Interviewer: What is the target, and where does the binder sit?

Designer: It is a bacterial four-helix bundle protein. The site covers its N-terminal loop, the start of its first helix and part of a helix near its C-terminus. All structures and binding outcomes here are computed, with no measured affinities behind them.

Interviewer: The target sequence is: MQGGYKDLIVWQKAKGFCVNIYKLTELFPDSEKFGLISQLRRASVSIPSNIAEGSKRNTTKDQKQFYAIAYGSGAEIETQLEISKELFSSLRLNIENLENDLVEIMKMLNKLRTTN

The starting binder, a nanobody numbered sequentially along its chain, is: QVQLVESGGSLVQPGGSLRLSCAASGRTSSIYAMGWFRQAPGKEREFVAAIIWDSGYTNYADSAKGRFTLSRDNTKNTVYLQMNSLKPDDTAVYYCAAPGLGLRISDANNAAYWGQGTQVTVSS

This is the structural model for those sequences.
Amino acid sequence: MQGGYKDLIVWQKAKGFCVNIYKLTELFPDSEKFGLISQLRRASVSIPSNIAEGSKRNTTKDQKQFYAIAYGSGAEIETQLEISKELFSSLRLNIENLENDLVEIMKMLNKLRTTN
Amino acid sequence: QVQLVESGGSLVQPGGSLRLSCAASGRTSSIYAMGWFRQAPGKEREFVAAIIWDSGYTNYADSAKGRFTLSRDNTKNTVYLQMNSLKPDDTAVYYCAAPGLGLRISDANNAAYWGQGTQVTVSS
Repeated sequence: MQGGYKDLIVWQKAKGFCVNIYKLTELFPDSEKFGLISQLRRASVSIPSNIAEGSKRNTTKDQKQFYAIAYGSGAEIETQLEISKELFSSLRLNIENLENDLVEIMKMLNKLRTTN
Repeated sequence: QVQLVESGGSLVQPGGSLRLSCAASGRTSSIYAMGWFRQAPGKEREFVAAIIWDSGYTNYADSAKGRFTLSRDNTKNTVYLQMNSLKPDDTAVYYCAAPGLGLRISDANNAAYWGQGTQVTVSS
């Protein structure tokens, strides 16, 4: 194993973030199973998945396209977490911790998608 | 800022063992990974091993695999490099490193913080 995408700090953090989104959404009401639960989980899986796919591409242009997709999924989650804080105030501190992790992931993704 | 302090470098015989440590202090919340590089006289600094802090994922240079083990103590912001079966080729100054916004743990160009180094000498 030559490391590949697993050597990328942002991939490791995005994978951990995705796991934490799954744990958070287990606390959401069942009425959100096909709403916020499904949307957050799908978007959070998209981040590490597109980082890994981008790292396997042959050209910088192709790589950055996948990193941009991961970045867009992060922005989607930012909105969904803001909505979730207003709907589920008892989870506010849990959600804010994840928002802080996401800020750092987004900084790293921005660097990957813009650096030549 | 972050400060890294290495310790444990020494003179050892071939086949011997040595344990290096690196303690991080200061603004350690900006540390996402820590690792070791080494530089032998007249050579470029090369990757030895690194660990990603939150996940525990480790990567080793080919020259270290099977002989060196990296571990961490989260409560002390410290990583340890256990070096076994040491060879004269392992003689170098060993540097602890941490990326700031670094993207890849094995690339020295991604390191934002370096320690001062600790000398390891393997000689009979």

Binder D54 in CDR2 forms a salt bridge with target K13, and P99 in CDR3 rests on target I9. Should I worry that D54V/P99F might wreck binding?

Designer: No, it is predicted to enhance it, and both substitutions are carried forward. V54 packs against target Q12 and K13, while F99 only brushes I9. Nonpolar contact may repay the lost salt bridge, but this mutant cannot separate the two effects.

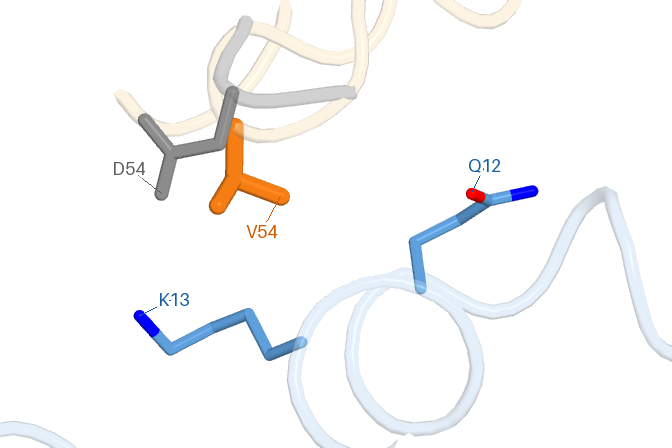
D54V beside target Q12 and K13, with the old side chain gray, the new one orange and target residues blue. In every panel, a dashed line is a polar contact in that particular model; a bond that most other predictions lack is treated as absent in the text.

Interviewer: Binder Y32 in CDR1 touches target I9 and hydrogen-bonds to E104. Binder Y57 in CDR2 lies against target K6, D7 and Q12, hydrogen-bonding to D7. Is Y32L/Y57E likely to be harmful?

Designer: Yes, predicted binding is far worse, with no reliable pose. Both aromatic rings are gone, and glutamate might repel target D7, though either substitution could be responsible.

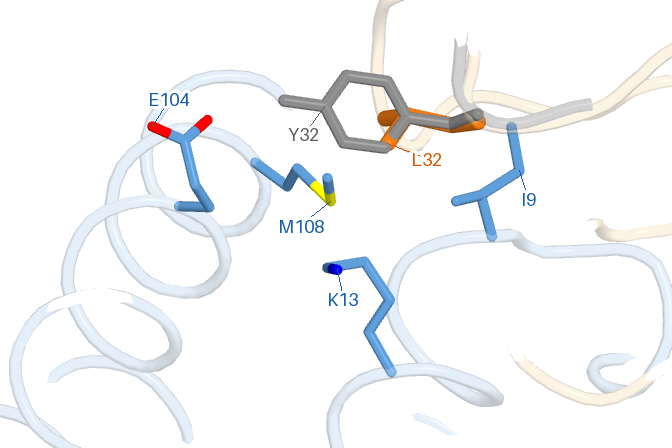
Y32L with target I9, K13, E104 and M108.

Interviewer: What's the verdict on Y57G alone, which removes that ring from target K6, D7 and Q12?

Designer: Unfavorable: much weaker predicted binding, and no dependable placement. This tyrosine seems central, probably because it supplies both a broad packing surface and a hydroxyl for D7.

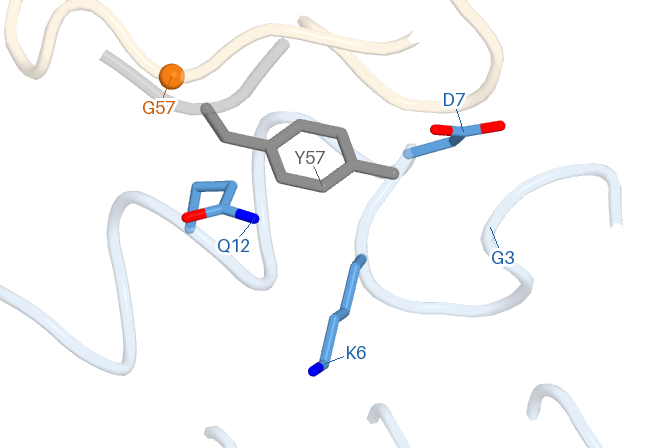
Y57G laid onto the earlier design's pose, with target G3, K6, D7 and Q12.

Interviewer: Binder I105 in CDR3 packs against target D7 and I9 and makes a backbone hydrogen bond with D7. Y32 still meets target I9 and E104. Will the target be bound less tightly after Y32V/I105Y?

Designer: Yes, far less tightly in the prediction, which finds no convincing complex. Tyrosine may be too bulky to preserve that backbone pairing, but valine's share is unknown.

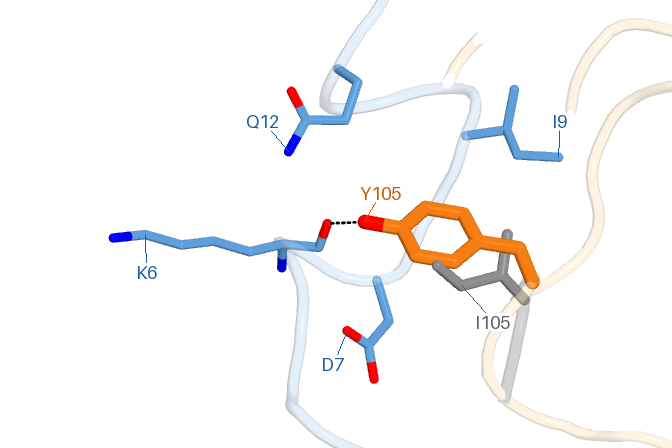
I105Y with target K6, D7, I9 and Q12.

Interviewer: Binder G102 in CDR3 just grazes target I9. Should I prioritize G102R?

Designer: No, predicted binding falls steeply and the pose becomes uncertain. The loop may need glycine's small size or backbone freedom, and arginine would bring positive charge near target K111.

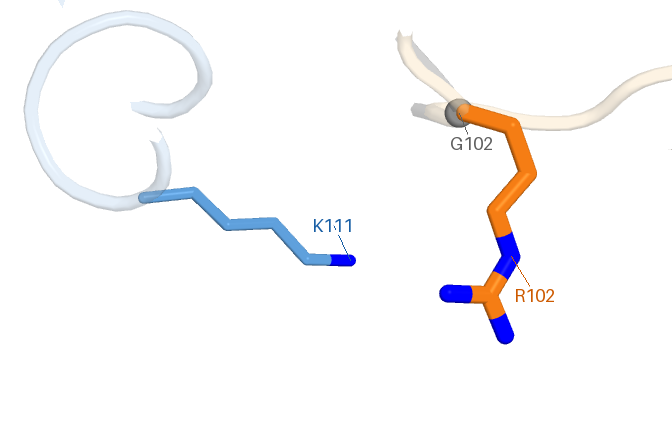
G102R near target K111.

Interviewer: Binder I52 in CDR2 packs on target I9 and Q12, while L103 in CDR3 now only skims target D7, L8 and I9. Could I52A/L103M wreck binding?

Designer: Yes, binding is predicted to worsen greatly, leaving no trustworthy pose. Alanine could leave a gap over I9, although methionine may contribute too.

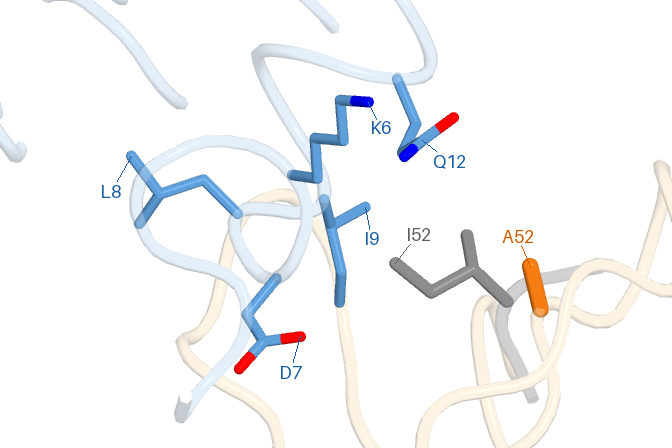
I52A laid onto the earlier design's pose, with target K6, D7, L8, I9 and Q12.

Interviewer: Binder A33 in CDR1 lightly touches target I9. Is A33I likely to hurt?

Designer: Yes, badly: the prediction no longer places the binder with confidence. A light contact need not mean spare room, and isoleucine probably crowds I9 or the neighboring binder loops.

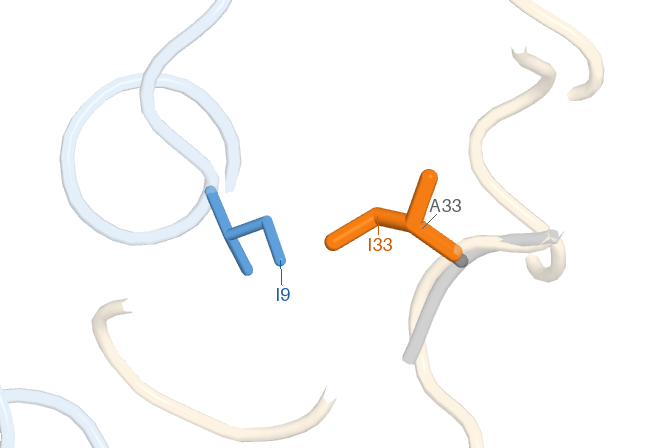
A33I laid onto the earlier design's pose, with target I9.

Interviewer: With binder Y32 on target I9 and E104, and G102 at the edge of I9, how do you judge Y32R/G102M?

Designer: Very unfavorable for predicted binding, with no settled pose. Arginine could repel target K13, and methionine takes away the same glycine as G102R did. Either might suffice.

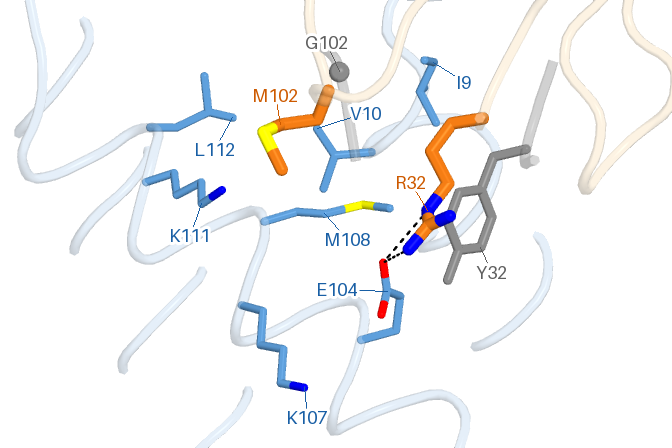
Y32R/G102M with target I9, V10, E104, K107, M108, K111 and L112.

Interviewer: Binder F99 makes only glancing contact with target I9. Is the target held less tightly after F99L?

Designer: Yes, predicted binding weakens. Leucine also grazes I9, but binder Y32 loses its packing on target E104, V54 its packing on Q12, and S106 its hydrogen bond to D7. The ring may help by bracing the binder's loops.

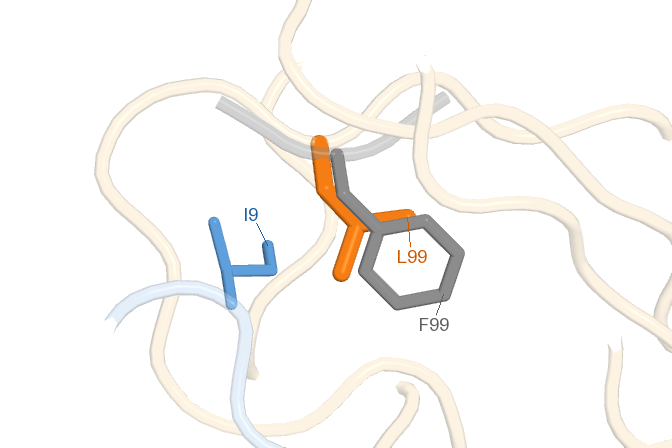
F99L beside target I9.

Interviewer: Does Y32D/L103G deserve priority? Binder Y32 has its packing on target I9 and hydrogen bond to E104, and L103 its faint contact with D7, L8 and I9.

Designer: Yes, predicted binding rises, making this the best design so far. D32 packs on target I9 and K13 and forms a salt bridge with K13. G103 makes a backbone hydrogen bond with I9, and binder F99 settles onto I9, though L101 loses its packing on target M108. Charge pairing or a closer backbone fit could explain the gain.

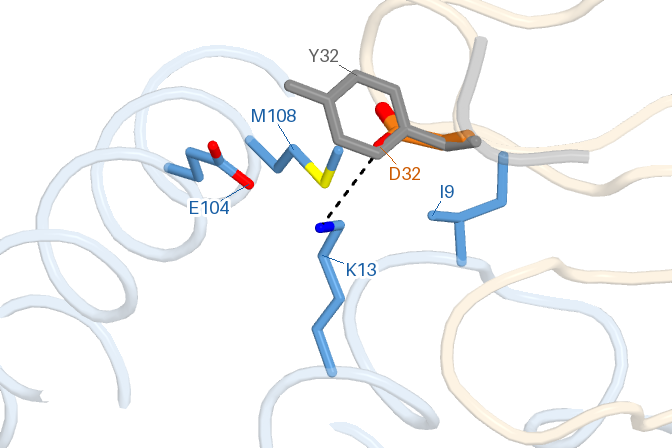
Y32D with target I9, K13, E104 and M108.

Interviewer: Binder I52 covers target I9 and Q12, and G102 brushes I9 and M108. Should I be worried about I52V/G102F?

Designer: Yes, binding is predicted to worsen. F102 gains packing on target M108 and K111, and binder L101 on E104 and M108. However, V52 no longer reaches I9, and binder V54 comes away from Q12 and K13. The new contacts apparently don't offset the losses, whichever substitution causes them.

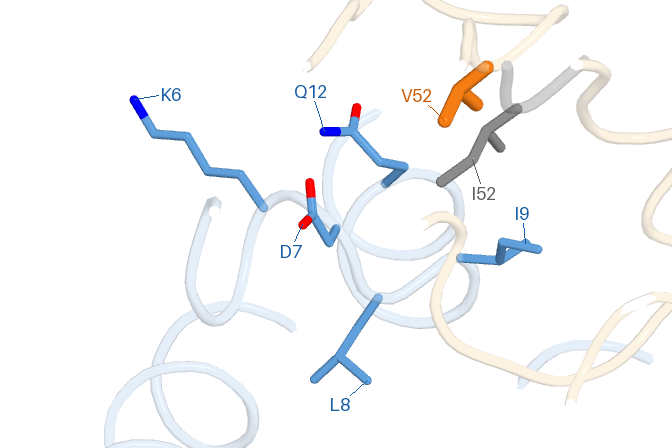
I52V with target K6, D7, L8, I9 and Q12.

Interviewer: Binder N59 in CDR2 packs against target D7 and hydrogen-bonds to it. Would N59Y do harm?

Designer: Yes, it is predicted to be harmful. Tyrosine keeps the packing, but both its hydrogen bond and binder Y57's bond to D7 disappear, even as binder R104 gains a salt bridge there. The compact amide likely fits this polar network better.

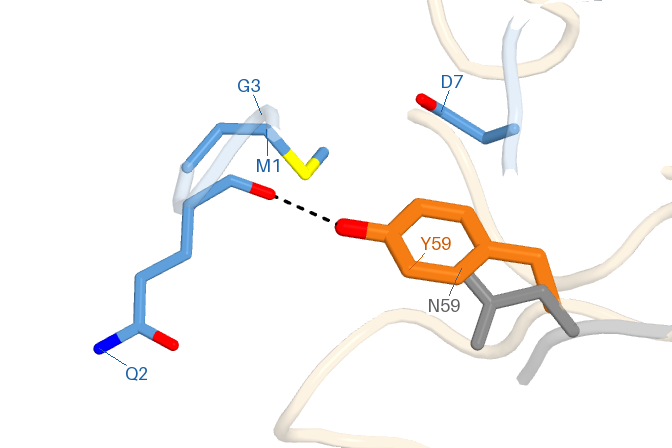
N59Y with target M1, Q2, G3 and D7.

Interviewer: Binder N110 in CDR3 has no lasting contact with the target. What's the verdict on N110D?

Designer: Favorable: stronger predicted binding, so it is kept. D110 makes no steady contact either, though binder R104 now packs on target D7. The contacts don't readily explain the gain, which might reflect loop shape or attraction to a lysine-rich site.

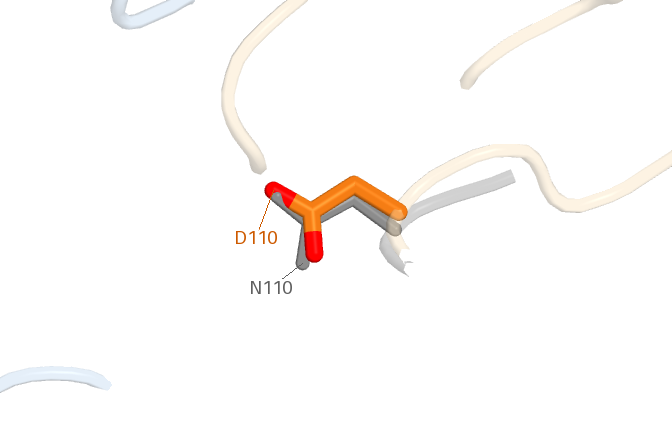
N110D, with no target residue close enough to be drawn.

Interviewer: Binder D32 touches target I9 and pairs with K13. Will D32L loosen the hold?

Designer: No, predicted binding is about equal, and D32 stays. Leucine keeps the I9 contact without the salt bridge, so that charge pair appears dispensable. This also suggests that Y57E was the larger problem in Y32L/Y57E, although the surrounding design has changed.

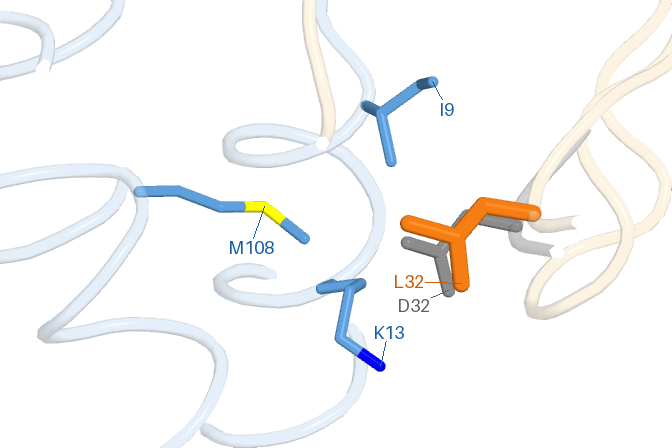
D32L with target I9, K13 and M108.

Interviewer: Binder T58 in CDR2 has no steady target contact, and G103 bonds to the backbone of target I9. Should I prioritize T58I/G103L?

Designer: No, predicted binding falls. L103 keeps the backbone bond and I58 stays clear of the target, while binder D32 loses its packing on K13. That fits a preference for glycine at 103, but T58I prevents a clean conclusion.

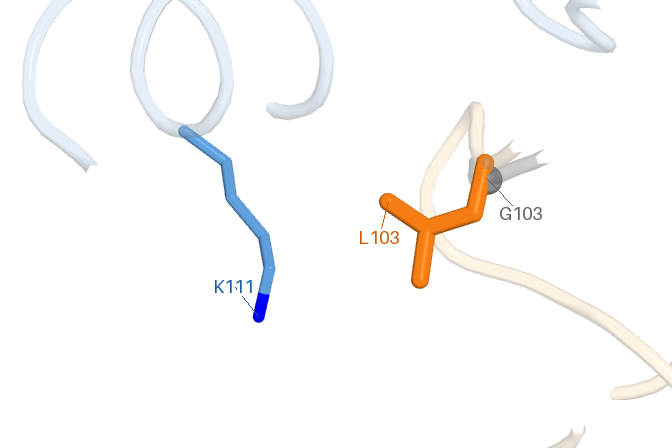
G103L near target K111.

Interviewer: In the best design so far, binder F99 packs properly on target I9. Need I worry about F99L in this setting?

Designer: Yes, binding is again predicted to worsen. Leucine barely reaches I9. The same result in two backgrounds suggests that the larger ring fills this space better.

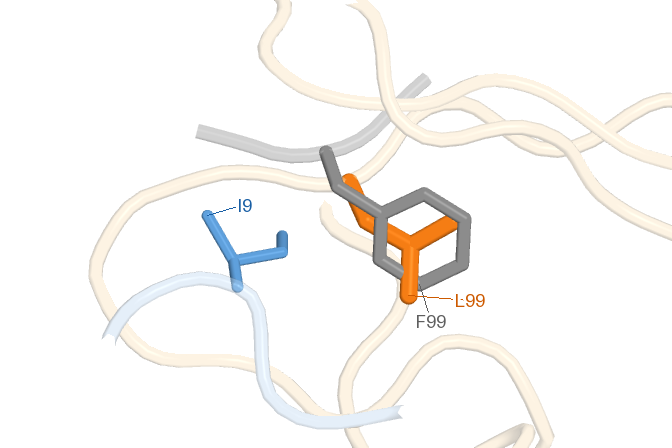
F99L next to target I9.

Interviewer: Binder L101 in CDR3 only grazes target M108 and K111. Is L101G likely to be harmful?

Designer: No, it is predicted to be beneficial, and it is carried forward. The backbone of G101 hydrogen-bonds to target K111. Shedding a little-used side chain probably lets the loop adopt that geometry.

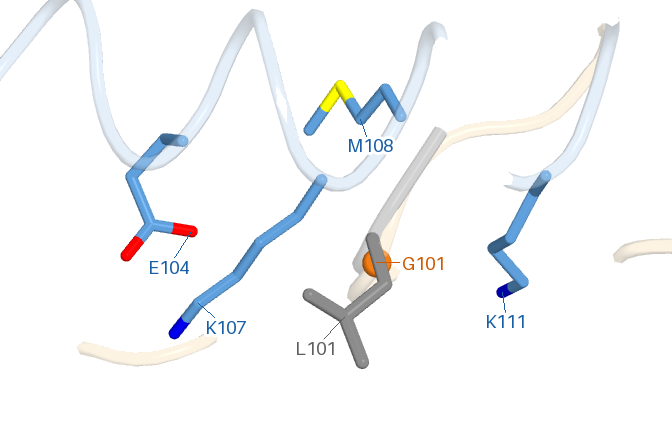
L101G with target E104, K107, M108 and K111.

Interviewer: Binder G102 lightly contacts target I9 and M108. What's your verdict on G102K?

Designer: Unfavorable: weaker predicted binding. The lysine sits close to target K111, and binder G101 loses its bond there. Repulsion is plausible, but mutants with neutral residues here also fared worse, albeit alongside other substitutions, so losing glycine may itself matter.

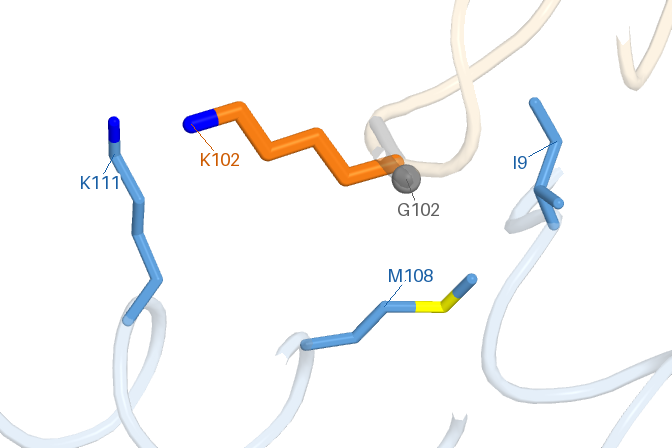
G102K with target I9, M108 and K111.

Interviewer: Which design comes out best overall?

Designer: The one carrying Y32D/D54V/P99F/L101G/L103G/N110D. Its predicted binding is far better than the starting design's, and its interface is modelled with confidence.

Its sequence is: QVQLVESGGSLVQPGGSLRLSCAASGRTSSIDAMGWFRQAPGKEREFVAAIIWVSGYTNYADSAKGRFTLSRDNTKNTVYLQMNSLKPDDTAVYYCAAFGGGGRISDANDAAYWGQGTQVTVSS

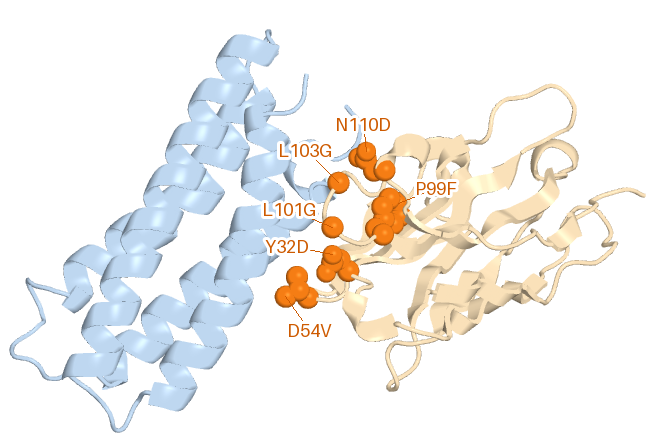
The whole final complex, with the target pale blue, the binder pale orange and side chains that differ from the start as orange spheres.

Interviewer: So what does this target want from a binder?

Designer: The predictions favor a snug nonpolar surround for target I9, built from binder I52, F99, I105 and a small A33. Target D7 is best served by hydrogen bonds from binder Y57, N59 and S106, with the tyrosine ring also covering K6 and Q12. Binder V54 and S55 meet target Q12, and R104 reaches the target's N-terminal loop.

In CDR3 they favor glycines at 101 to 103, with backbone bonds from binder G101, G103 and I105 to target K111, I9 and D7. Binder position 32 accepts aspartate or leucine, and aspartate at 110 seems to help indirectly. They argue against removing the rings at 57 and 99, adding bulk at 33 or 59, and placing positive charge at 102. Shortening I52 and enlarging I105 also look risky, though those appear only in paired substitutions.